The target was a DUF3127 domain-containing protein from Bacteria candidate phyla.

Target sequence: MNYQGIVKFIGQKESIADGVDKQTIVLEENTDREFKGSLAVDFFRDKIQLLENVKVGDMVTVHLNTRCNESKNQPGRYFNSITCWRIESGAQSAPAQGSNDDLPF

Starting binder sequence: SNALLMAGLSDRQRDILLDAMDGSEDPVEDEEIDDEEEILAIASNALDEMREFNFSSRHIRLFKIYVRNVLRRFAEARRAQ

Every structure and outcome below was computed, and none was measured in an experiment.

The first mutant changed E to H at position 36, in a binder loop, and was predicted to be damaging. E36 had formed a salt bridge with target R45, which the mostly neutral histidine only grazed, and binder E37 lost its hydrogen bond to target T83. The missing charge pair was the likely cost. The starting design remained the incumbent.

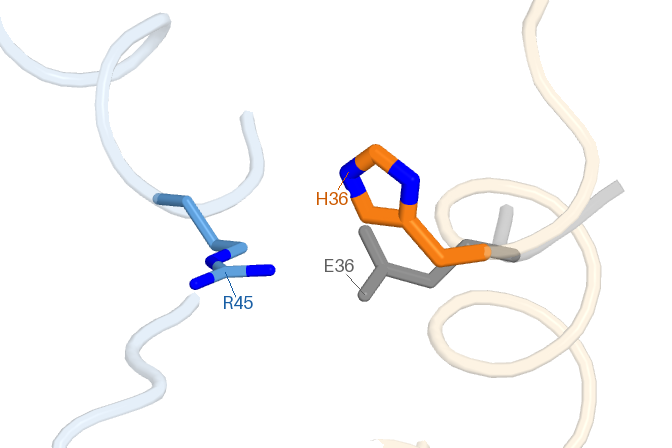
E to H at position 36 beside target R45, with the old side chain in gray, the new one in orange and the target in blue. Throughout, dashed lines are the polar contacts of just the one model drawn; some don't hold up in repeat predictions, and the text doesn't count them.

Combining D to N at position 15, E to I at 37, L to A at 47 and R to M at 68 was predicted to be severely damaging. The binder could no longer be placed reliably. Its E37 had paired with target R67 and hydrogen-bonded to T83, while its L47 had rested against target I16. Either loss could have mattered, but neither was tested separately.

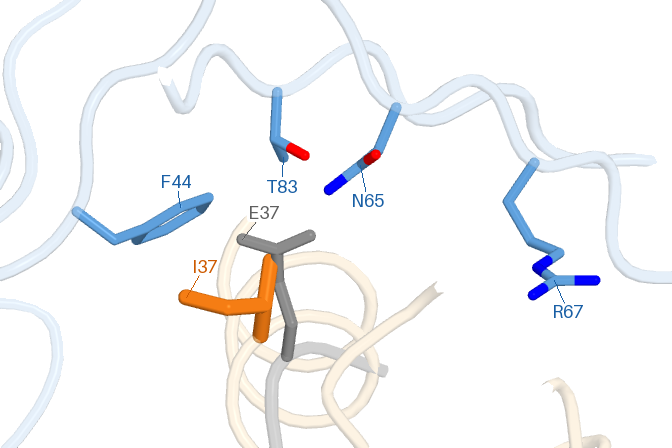
E to I at position 37, with target F44, N65, R67 and T83.

E to D at position 36, together with N to H at 45, was predicted to be advantageous. The shorter acid kept the salt bridge to target R45, and H45 in helix 3 lay against target F79 as the asparagine had. A histidine ring may suit that aromatic neighbour better, though the unchanged contacts left the gain unexplained. This mutant became the incumbent.

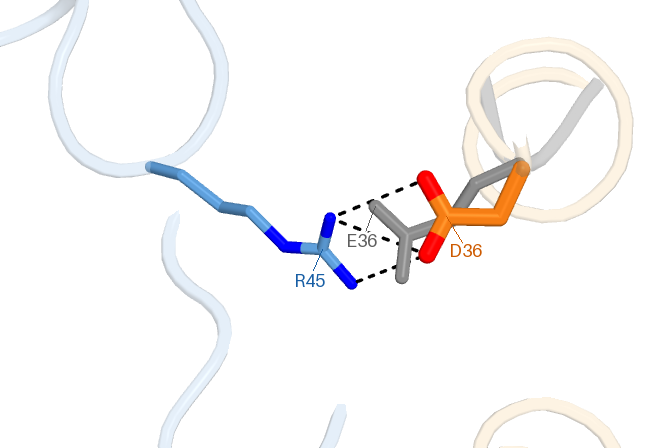
E to D at position 36, with target R45.

The next mutant, E to N at position 38 with I to R at 65, was predicted to be tolerated, with no real change. N38 leaned on target R67 in place of a hydrogen bond to N69, and binder R65 brushed target D18. Binder E37 lost its salt bridge to target R67 while binder D26 gained one to target K72, possibly an even trade. The incumbent stayed.

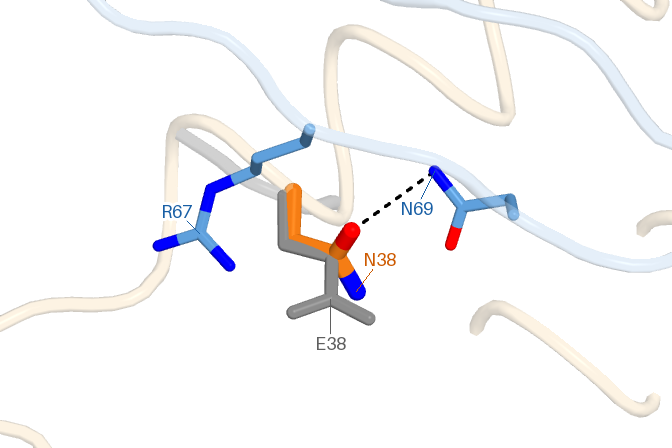
E to N at position 38, with target R67 and N69.

On its own, E to N at position 38 was again predicted to be neutral. Here the asparagine hydrogen-bonded to target R67 instead of N69. The same exchange of salt bridges appeared, so it had not required the arginine at binder position 65. The replacement was not adopted.

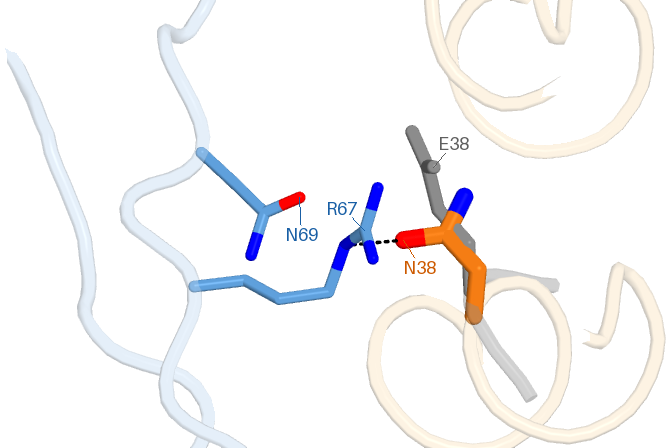
E to N at position 38 as a single replacement, with target R67 and N69.

An advantage was predicted for D to G at position 22, S to M at 24, A to V at 41 and I to R at 65. In helix 3, A41 had scarcely reached the target, whereas valine settled against its F44 and S81, plausibly filling spare room. G22 gave up most contact with target K72, and binder M24 and R65 had no lasting partners. Elsewhere, binder E38 gained a salt bridge to target R67, and binder D48 lost one to target K22. Valine's share was not isolated, and all four replacements were carried forward.

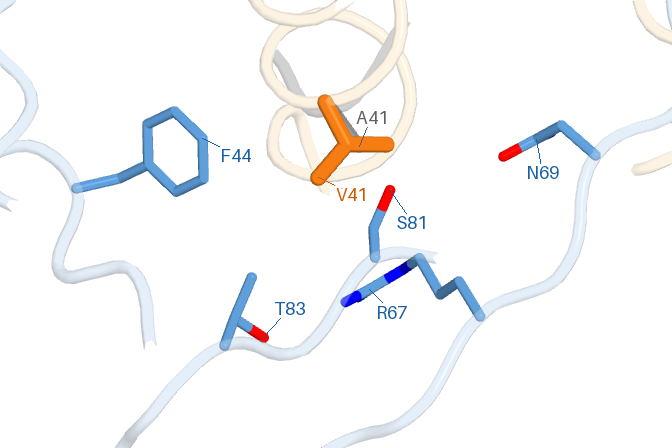
A to V at position 41, with target F44, R67, N69, S81 and T83.

V to W at position 41 was predicted to be highly damaging. Tryptophan reached beyond target F44 and S81 to F79 and N80, and hydrogen-bonded to S81. However, binder E37 lost its salt bridge to target R67, and binder E38 its hydrogen bond to target N69. The bulky ring seemingly made its contacts at the expense of the polar network next door.

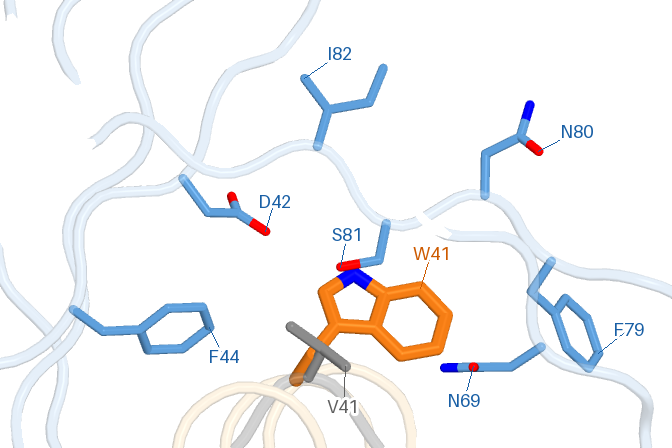
V to W at position 41, with target residues including F44, F79, N80 and S81.

A mutant with D to N at position 15, L to V at 18, L to E at 40 and K to M at 64 was predicted to be damaging. E40 formed a salt bridge with target R45, but binder D36 lost its own, so the arginine merely changed partners. The new charge also sat beside target V20 and F44, nonpolar residues that probably suited leucine better. Positions 15 and 64 lost hydrogen bonds to target N73 and S15, respectively, while position 18 stayed peripheral.

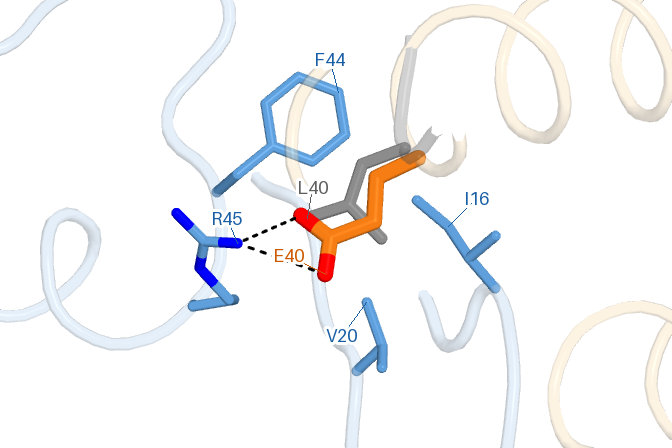
L to E at position 40, with target I16, V20, F44 and R45.

Heavy damage was predicted for G to L at position 23, E to R at 29, E to A at 38 and K to L at 64. L23 gained contact with target K72 and F79, and binder R29 stayed clear of the interface. Alanine abandoned the polar links to target R67 and N69, however, and L64 lacked the hydrogen bond to the backbone of target S15. These losses may have outweighed the added packing.

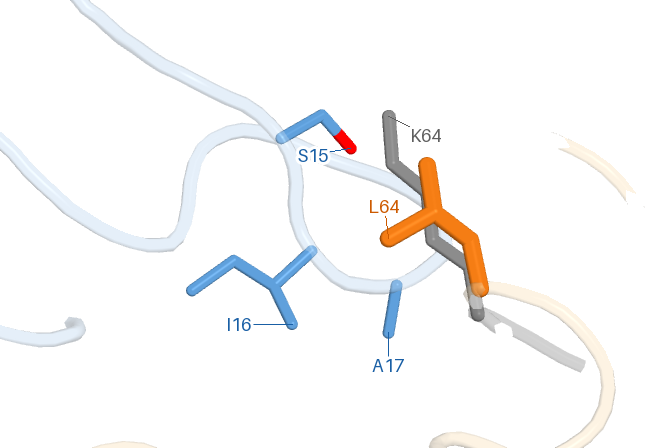
K to L at position 64, with target S15, I16 and A17.

G to L at position 23, now paired with E to N at 38, was predicted to be advantageous. Glycine had only skimmed target K72, but leucine extended from helix 2 onto both K72 and F79. N38 gave up the salt bridge to target R67 yet stayed against it and kept the hydrogen bond to N69. Binder D26 also paired with target K72. Since N38 had been neutral in an earlier background, leucine was the likelier contributor. Both entered the incumbent.

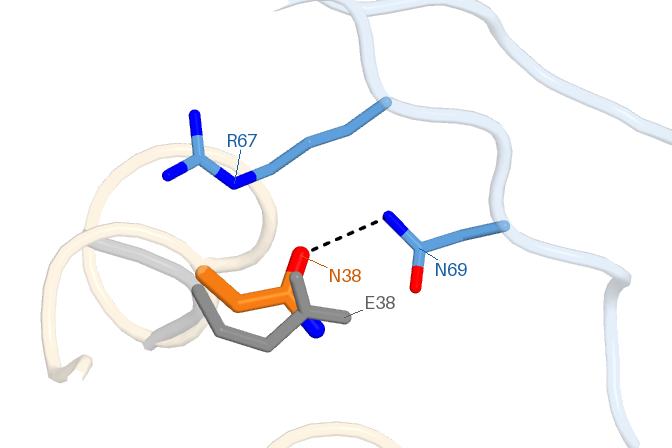
E to N at position 38, drawn with target R67 and N69.

Replacing N with V at position 38 and V with S at 41 was predicted to be damaging. V38 still touched target R67, but its side chain could not hydrogen-bond to N69, and the small serine largely withdrew from target F44 and S81. Binder E37 also lost its salt bridge to target R67. Helix 3 appeared to prefer the opposite arrangement, polar at 38 and nonpolar at 41.

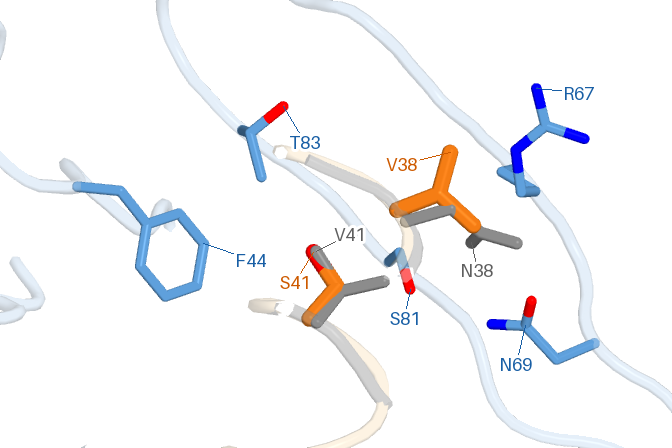
V to S at position 41 and N to V at 38, with target F44, R67, N69, S81 and T83.

The single replacement D to E at position 34 was predicted to be advantageous and was kept. Neither acid made a persistent target contact from this loop position. Elsewhere, binder R12 no longer lay close to target R77, which may have eased repulsion between positive charges, but the local contacts offered no explanation.

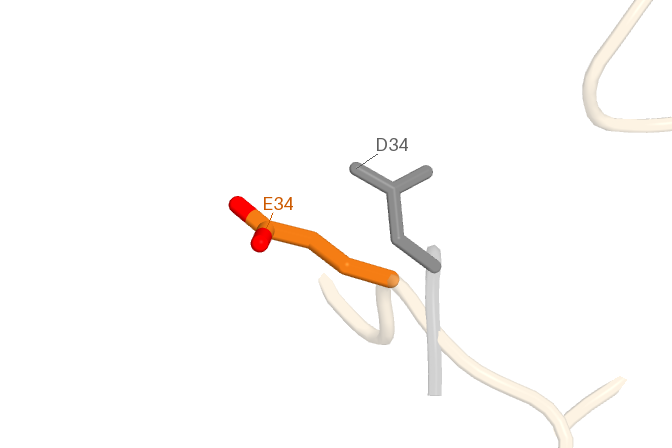
D to E at position 34, with no target residue near enough to draw.

L to E at position 18 was predicted to be tolerated, without benefit. Leucine at this helix 2 site had no regular partner, and glutamate only brushed target N73, consistent with a position at the rim of the interface. The incumbent kept its leucine.

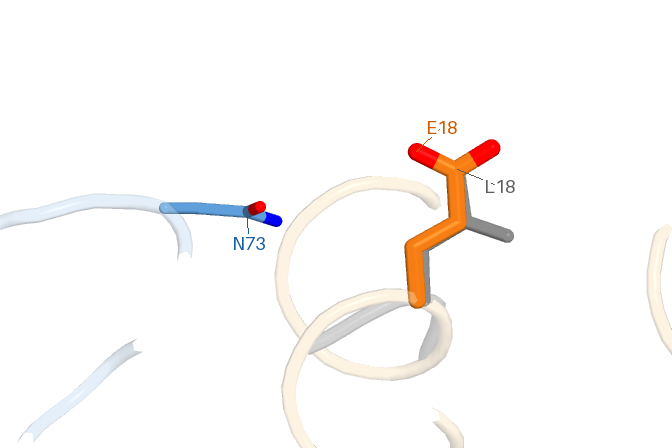
L to E at position 18, with target N73.

The prediction for D to A at position 19 with L to F at 23 was that they would be damaging. D19 had hydrogen-bonded to target S71 and the backbone of K72 and N73, which alanine's methyl group could not do. Phenylalanine lay against target E70 and S71 rather than leucine's partners, K72 and F79. Either change could have loosened helix 2 from this target loop.

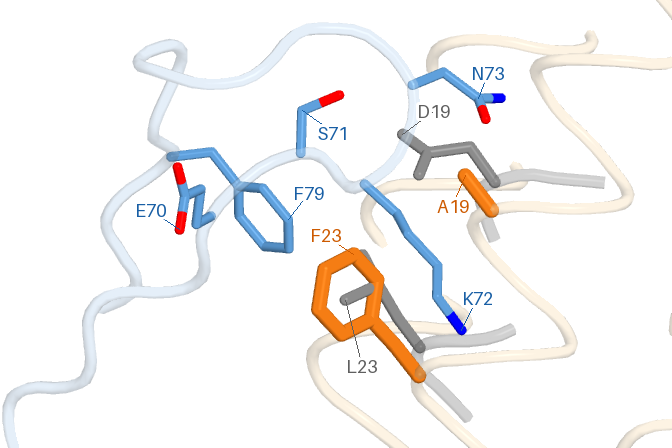
L to F at position 23 and D to A at 19, with target E70, S71, K72, N73 and F79.

Together, V to I at position 41, R to D at 51, K to N at 64 and R to M at 68 were predicted to be very damaging. I41 added contact with target R67 and T83, and M68 with target A17 and D18. Reversing the charge at 51, though, removed the salt bridge to target E14, and N64 lost the lysine's hold on target S15 and I16. Extra nonpolar contact apparently did not compensate, although the individual effects were unresolved.

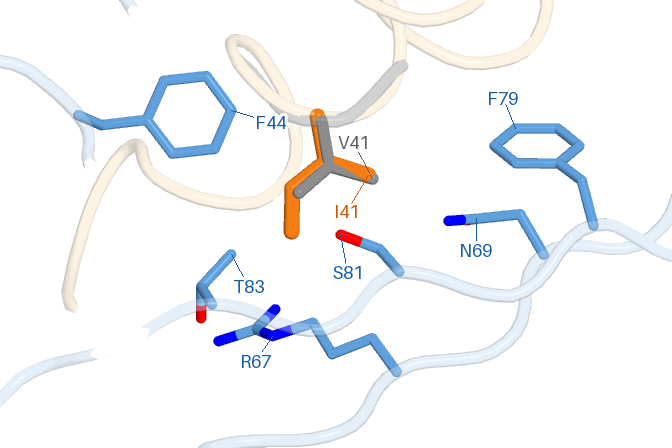
V to I at position 41, with target residues including F44, R67, S81 and T83.

Severe damage was also predicted for L to P at position 18, D to V at 35, N to E at 38 and L to Y at 47. No dependable binding arrangement emerged. Proline may have disrupted helix 2, valine removed an acid that had paired with target R67, and tyrosine may have crowded target I16. Earlier incumbents had carried E38, making it a less likely culprit.

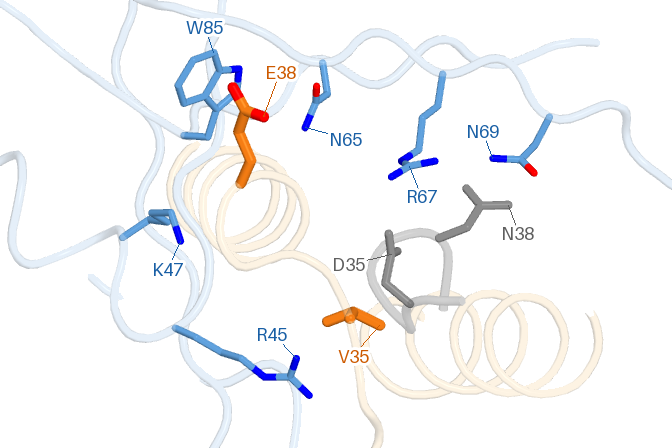
N to E at position 38 and D to V at 35, overlaid on the incumbent's pose, with target residues including R45, R67 and N69.

Tested alone, K to L at position 64 was predicted to be damaging. From helix 4, leucine lay along target S15, I16 and A17, and its backbone even hydrogen-bonded to that of target D18. What disappeared was lysine's hydrogen bond to the target S15 backbone. This suggested that lysine offered both a hydrocarbon stem for packing and a useful polar tip, of which leucine could imitate only the stem.

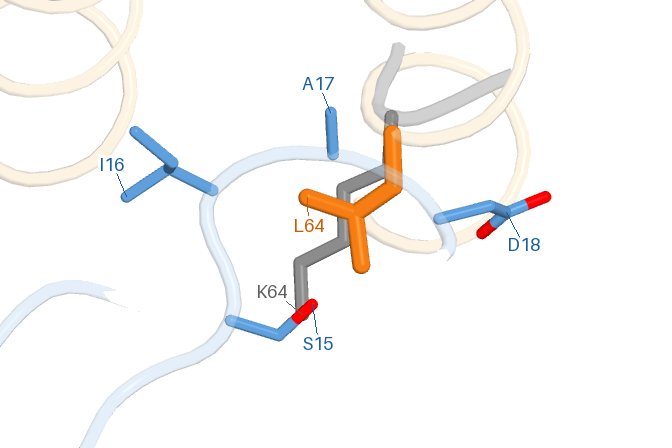
K to L at position 64, with target S15, I16, A17 and D18.

G to M at position 22 plus I to L at 42 was predicted to be tolerated, about level with the incumbent. Methionine made fuller contact with target K72, and leucine retained target N69 while also reaching F79. Touching more of these residues brought no evident advantage, perhaps because binder L23 already covered K72 and F79. Neither replacement was kept.

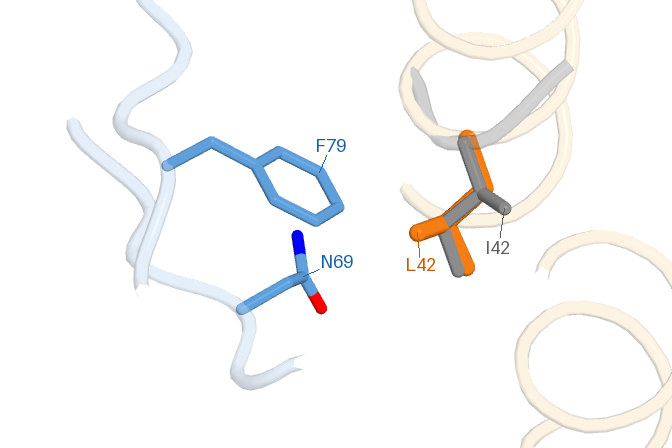
I to L at position 42, with target N69 and F79.

A mutant carrying D to Y at position 36, V to T at 41, S to M at 44 and R to Y at 51 was predicted to be strongly damaging. The tyrosines forfeited the salt bridges to target R45 and E14, and binder E37 lost its bridge to target R67. Threonine hydrogen-bonded to target S81 but left F44, while methionine exchanged a hydrogen bond to target K22 for packing against E14, I16 and K22. The lost charge pairs probably contributed.

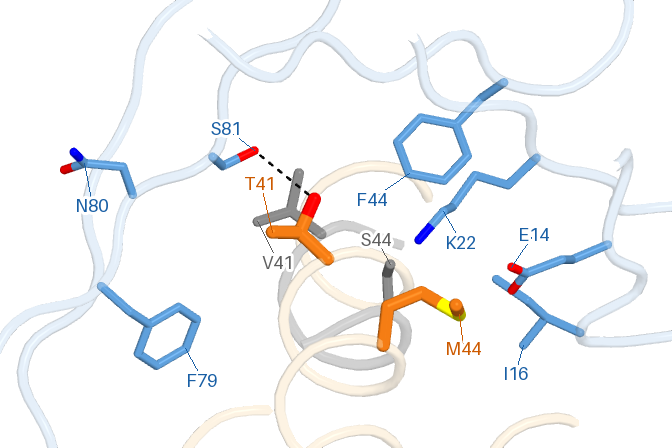
V to T at position 41 and S to M at 44, with target residues including E14, I16, K22, F44 and S81.

The best design overall was the incumbent established by D to E at position 34, and it was predicted to be far better than the start. It differed from the starting binder in carrying G22, L23, M24, E34, D36, N38, V41, H45 and R65.

Final binder sequence: SNALLMAGLSDRQRDILLDAMGLMEDPVEDEEIEDDENILVIASHALDEMREFNFSSRHIRLFKRYVRNVLRRFAEARRAQ

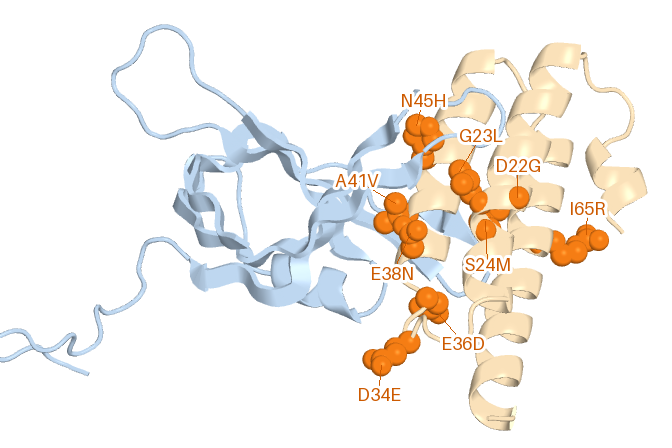
The final complex, with the target in pale blue, the binder in pale orange and side chains that differ from the start as orange spheres.

The predictions favored a binder with a compact nonpolar centre on helix 3. Binder L40 and V41 covered target F44, with binder H45 against target F79 and binder L47 against target I16. Position 41 did best with a modest hydrophobic side chain: tryptophan was strongly disfavored, while serine, threonine and isoleucine appeared only within damaging combinations.

Around that centre, the predictions favored complementary charges and hydrogen bonds. Acids at binder positions 35 and 37 met target R67, an acid at 36 met target R45, and binder R51 met target E14. Polar side chains at 38 and 44 bonded to target N69 and K22, respectively. Glutamate was preferred to aspartate at 34 despite having no direct partner. On one flank, binder D19, L23 and D26 held the target loop from S71 to N73. On the other, binder K64 bonded to the backbone of target S15.

The changes to avoid, by these predictions, were removing those charge pairs, placing a charge in the nonpolar centre, overfilling position 41 and trading the hydrogen-bonding groups at 19, 38 or 64 for hydrocarbon. Added packing was favored only in designs where the surrounding polar network largely survived.